Scientist: The target is molybdopterin-guanine dinucleotide biosynthesis protein MobB from Halalkalibacter wakoensis: MGQHRRILQVVGYQNSGKTTLMETLISRCSELGMKVATVKHHGHATPQTNEATGKDSVRHQQAGADMTAVEGGGSLQIHVKQPSWSLDDILKLYENFSPDVILVEGFKKAPYPKVVLLRGEEDVSLIETATNIECVITWGNVQSMQAQRHSFPIFSINSPSTYTDYILQKLSDEK

The starting nanobody, numbered sequentially like the target, is: QVQLVESGGGLVQPGRSLRLSCAASGYTFSRRWMAWYRQAPGKQRELVASIFDSGNIKYADSVKGRFTISRDNGKNTVYLQMNSLKPEDTAVYYCNVILQDYWGQGTQVTVSS

This is the structural model for those sequences.
């Protein structure tokens, strides 16, 4: 079985550009014909809207179901409630679908290869705590960060084709 | 040095079949993302089919149901079975390692009565 999964995390604090980068990577991978899976860590949000789920599935949840599913037209929506979900729990579920790439927004402490987005110098501690950094993208001064000699390249947020191509190249490399 | 060599092109009548081969050498093949592209005269090169190391496959809409991509990792070879060929399939067909600058020299497919 494929023990080597192509997983990439996009991490950063709120408003660092994570969602924009995620959308760009999803689009580029999809254009190449990849089966793309995504995960987002949602640490502060209210419950998600269930617009596609229909009323009867919400009634099952309200009646106490811990797991509900709605299928129609080749689309499956699953809601599973348990005390906590780890990234590895979610990745294990995705194994049933054989994605070509799994793109993860957040989960800063997970050990997978990651792109780190910095809003500026105030976020630099994220580099110190993150593991397995493929590259850093910053809204701040690139040259001041490059002076600190890191094992990973540092890009400006204003050079999206450059860092997008780099990220996709790294994702295509087998490690 | 990575090398990709396409073969199997030719002149065929509409409705007939051809099978293209792309032999790869120079590095580990089994974990690479592979694609067939084609380029008709005066047109941009377009993706025809992709095959990923997961086994996932994608086809362009224009060839869906008629073309089949496959790979034989033991032979380091990617195939494109082209059935029900149409004049619109006339092009040079290229094998590619996706997101890498490794291309074959191409093989001509001409579909003409």

Colleague: All structures and binding outcomes here are computational estimates, and none has been measured.

Scientist: What does L99->I do in the binder's CDR3?

Colleague: It gives a predicted gain and becomes the current lead. Isoleucine keeps leucine's contacts with the target's helical residues L32, L168 and S172 and also reaches Q169. The differently branched side chain may fit better, although binder Q100 loses its hydrogen bond to target D173.

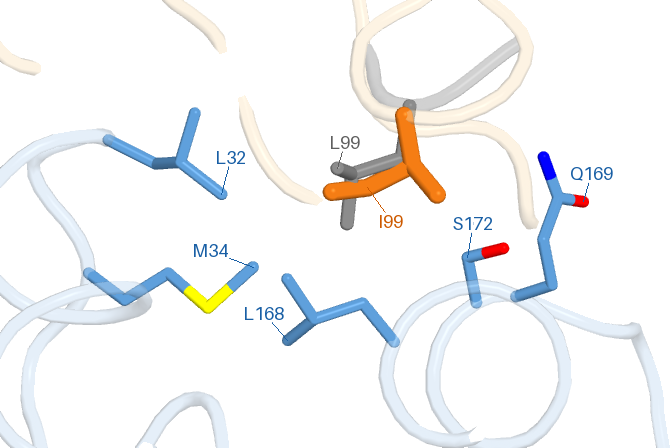
L99->I beside target L32, L168, Q169 and S172, with the old side chain gray, the new one orange and target residues blue. Here and below, any dashes link polar atoms that lie close in one sampled model; the discussion ignores those that don't recur across predictions.

Scientist: And N56->G, in CDR2?

Colleague: The modelled interaction gets weaker. Asparagine hydrogen-bonds to target D100 and the backbone of target S98. Glycine offers only a backbone bond to D100, so the amide side chain probably helps secure this target loop.

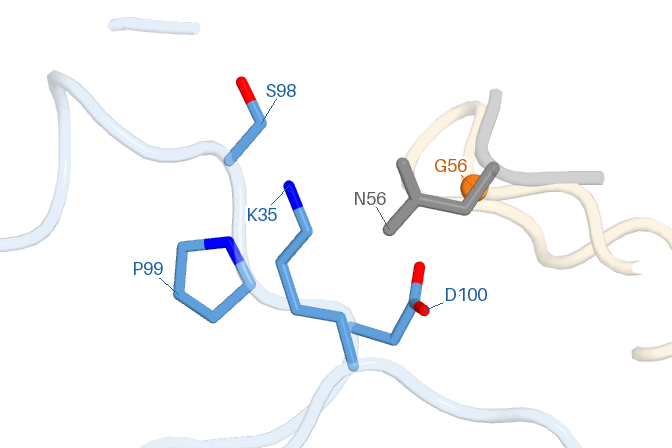
N56->G with target K35, S98, P99 and D100.

Scientist: How does F52->E fare?

Colleague: It is much less likely to bind, by the model, which cannot place it reliably. This CDR2 phenylalanine lies against target G33, M34 and D100. Glutamate would remove that nonpolar cover and bring a negative charge near D100, a plausible double penalty.

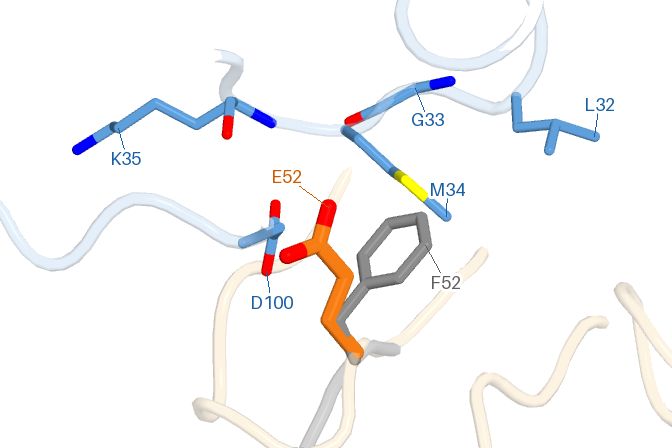
F52->E overlaid on the earlier design's pose, near target G33, M34 and D100.

Scientist: What about W33->F, in CDR1?

Colleague: That is a large predicted loss. Tryptophan spans target R6, M34, V101, L171 and S172, whereas phenylalanine retains only R6 and M34. Binder D53 also ends up near the like-charged target D100. The smaller ring seems unable to bridge from the loops to the helix.

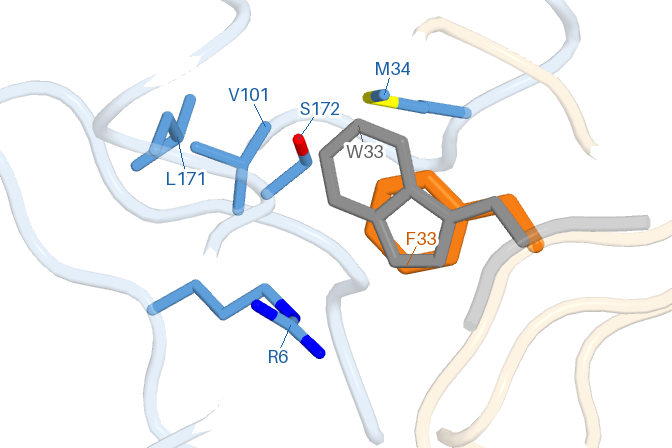
W33->F among target R6, M34, V101, L171 and S172.

Scientist: And W33->I?

Colleague: It is computed to be strongly unfavorable, with no dependable binding geometry. Isoleucine is hydrophobic but lacks the broad, flat face that tryptophan spreads between target R6 and L171. Size and shape appear to matter here.

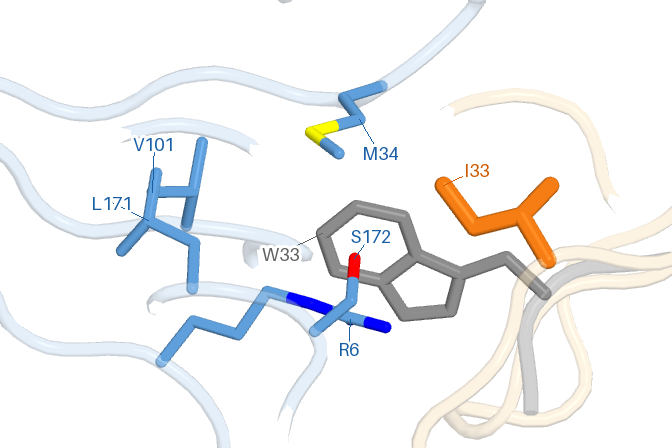
W33->I with target R6, M34, V101, L171 and S172.

Scientist: What happens with R31->Y, also in CDR1?

Colleague: The prediction is essentially unchanged, so the current lead stays. Arginine hydrogen-bonds to target H4 and touches E174, but sits near the positively charged target R6. Tyrosine keeps only the backbone hydrogen bond to R6. Perhaps relief from repulsion offsets the lost contacts, or the side chain contributes little.

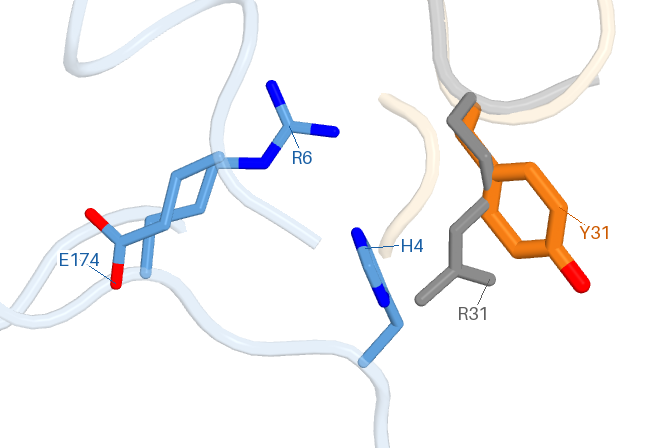
R31->Y near target H4, R6 and E174.

Scientist: How about N56->K?

Colleague: The modelled interaction gets far weaker, and no convincing complex emerges. Lysine might seem a natural partner for target D100, but it is probably too long to reproduce asparagine's bonds to that residue and the target S98 backbone. Nearby target K35 could also repel it.

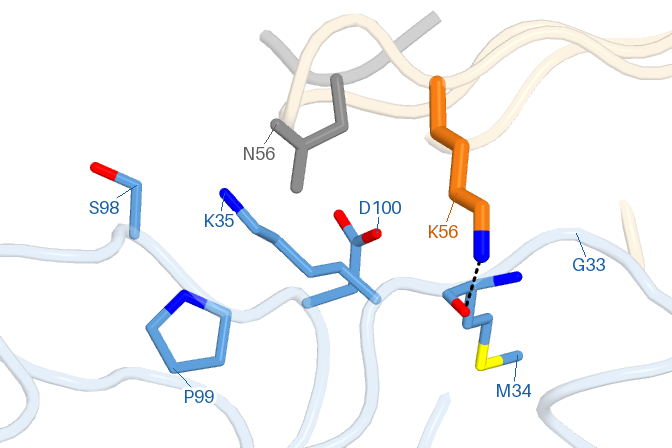
N56->K beside target K35, S98 and D100.

Scientist: What does D53->S do in CDR2?

Colleague: It brings a predicted loss. Aspartate forms a salt bridge with target R6, while serine instead touches target H4 and hydrogen-bonds to its backbone. Binder W33 also loses contact with target R6, and binder I99 with target L32. The salt bridge may hold the arginine where the tryptophan can meet it.

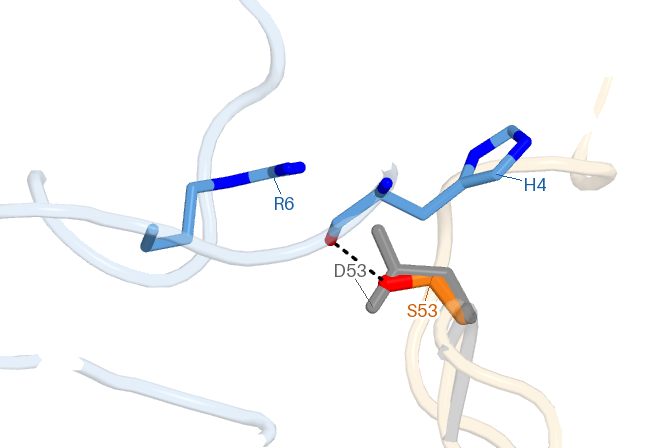
D53->S with target H4 and R6.

Scientist: And S50->D, in the same loop?

Colleague: That variant is less likely to bind, by the model. Serine only grazes target L32, and aspartate just brushes L32 and G33. The contacts explain little, though an unpaired charge beside a leucine could be costly.

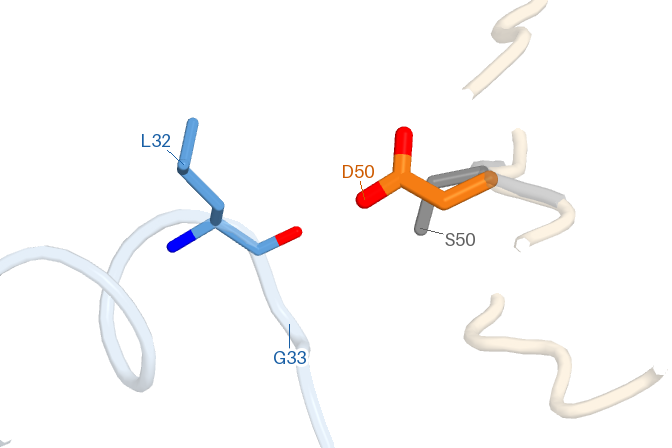
S50->D next to target L32 and G33.

Scientist: What comes of R31->N + S50->V?

Colleague: The pair is computed to be unfavorable. Asparagine keeps the backbone bond to target R6 but gives up arginine's contacts with target H4 and E174. Valine, like serine, hardly meets target L32, and binder I98 and I99 both lose their hold on that leucine. Neither substitution can be singled out as the cause.

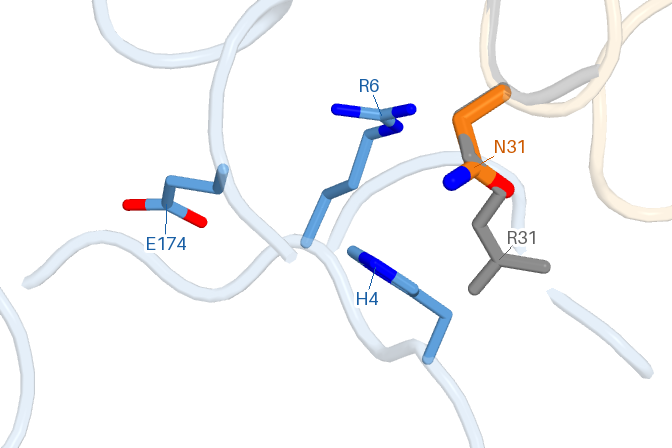
R31->N with target H4, R6 and E174.

Scientist: And S50->N + F52->L?

Colleague: Together they produce a large predicted loss. Asparagine remains marginal at target L32. Leucine touches target L32 and M34 but abandons phenylalanine's contacts with G33 and D100. The hydrogen bonds from binder R31 to target R6 and from binder N56 to target S98 also disappear. Removing the ring may unsettle the interface, but the two effects cannot be separated.

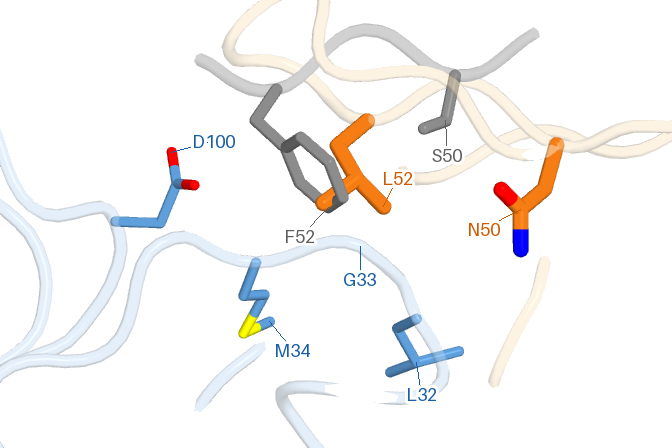
S50->N + F52->L near target L32, G33, M34 and D100.

Scientist: What about I99->N?

Colleague: Binding becomes much less likely, by the model. Isoleucine nestles against target L32, L168, Q169 and S172, while asparagine merely skims D165, L168 and Q169. A polar amide seems a poor match for the exposed leucines.

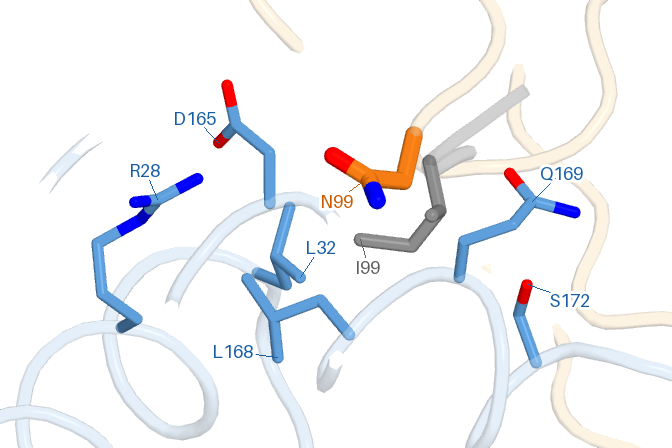
I99->N with target L32, D165, L168, Q169 and S172.

Scientist: How does R31->L + N56->K turn out?

Colleague: It is computed to be very unfavorable, and its placement is uncertain. Leucine cannot make arginine's side-chain hydrogen bond to target H4, and lysine replaces the amide that bonds to target S98 and D100. N56->K fares similarly alone, so this says little about leucine at binder position 31.

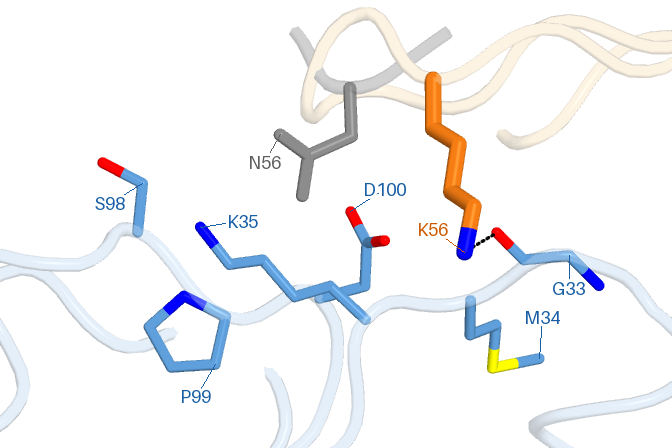
N56->K near target K35, S98 and D100.

Scientist: And W33->S?

Colleague: The predicted loss is severe, again without a trustworthy arrangement. Serine would leave most of tryptophan's space against target R6, M34 and L171 empty. As with phenylalanine and isoleucine, a smaller side chain apparently cannot do the job.

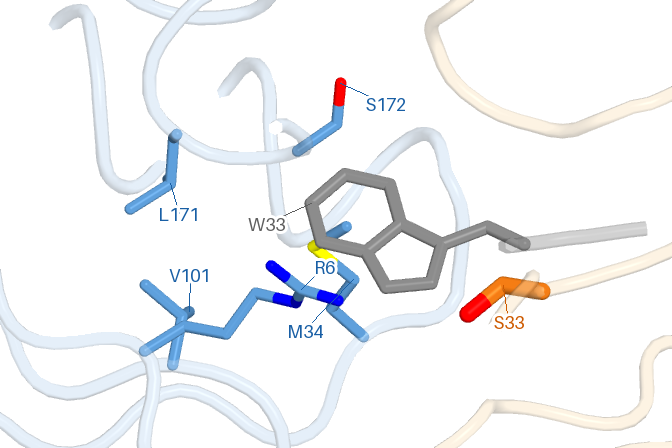
W33->S among target R6, M34, V101, L171 and S172.

Scientist: What does K58->F do in CDR2?

Colleague: The modelled interaction gets stronger, and this variant, which retains I99, becomes the current lead. Both side chains rest against target G33, and the binder's framework residue L47 now meets target L32. Glycine leaves its backbone exposed, which may suit a flat ring better than a flexible, charged chain.

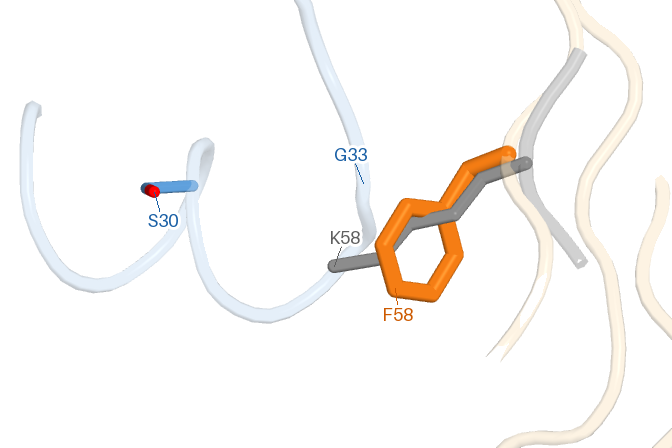
K58->F beside target S30 and G33.

Scientist: And F58->W + I99->F?

Colleague: This is a predicted gain over the current lead, and both substitutions are kept. Tryptophan stays against target G33. Phenylalanine retains target L32, L168 and S172, drops Q169 and adds C29 and M34, suggesting that it fills more of the space between the helices. Binder R32 gains a salt bridge with target D173, binder I98 a backbone hydrogen bond to target S172, and binder Q100 a bond to the target Q169 backbone. The credit belongs to the pair, since neither is tried alone.

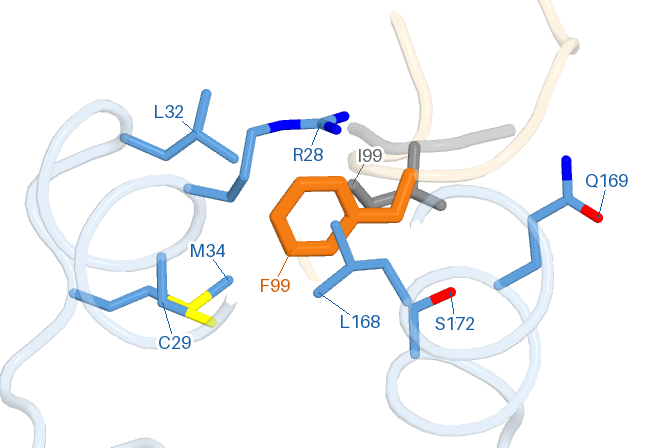
I99->F with target C29, L32, M34, L168 and S172.

Scientist: Which design is best overall?

Colleague: That one, carrying K58->W + L99->F relative to the start. It is far more likely to bind than the starting nanobody, by the model, and its interface is predicted with confidence.

Its sequence is: QVQLVESGGGLVQPGRSLRLSCAASGYTFSRRWMAWYRQAPGKQRELVASIFDSGNIWYADSVKGRFTISRDNGKNTVYLQMNSLKPEDTAVYYCNVIFQDYWGQGTQVTVSS

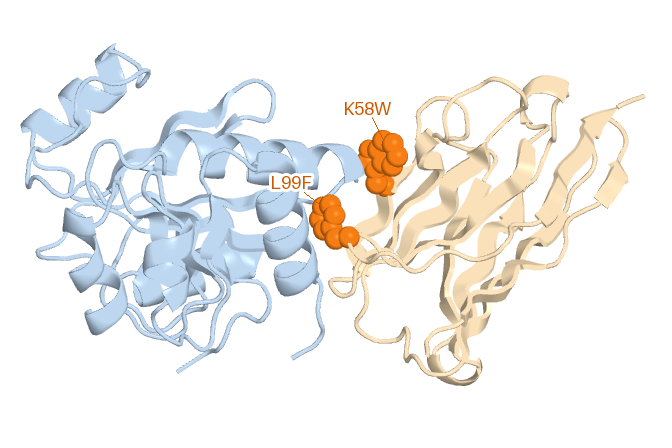
The whole final complex, with the target pale blue, the binder pale orange and side chains that differ from the start as orange spheres.

Scientist: So what does this target want from a binder?

Colleague: The predictions favor broad nonpolar side chains over the target's L32, G33, M34, L168 and L171. On the binder, that means tryptophan at 33, an aromatic ring at 58 and a hydrophobic residue at 99, with phenylalanine there in the best combination. They also favor keeping F52, although its only individual replacement is a charged one.

Around that core, they favor well-placed polar partners: binder D53 for target R6, and binder N56 for target D100 and the S98 backbone. In the best design, binder R32 and Q100 also engage target S172 and D173. Binder position 31 tolerates tyrosine, with its backbone bond to target R6 intact, while no variant that replaces binder S50 improves the prediction.

On the binder, the predictions argue against shrinking W33, putting acidic residues at 50 or 52, placing a polar amide at 99, giving up the D53 salt bridge, or swapping N56 for glycine or lysine.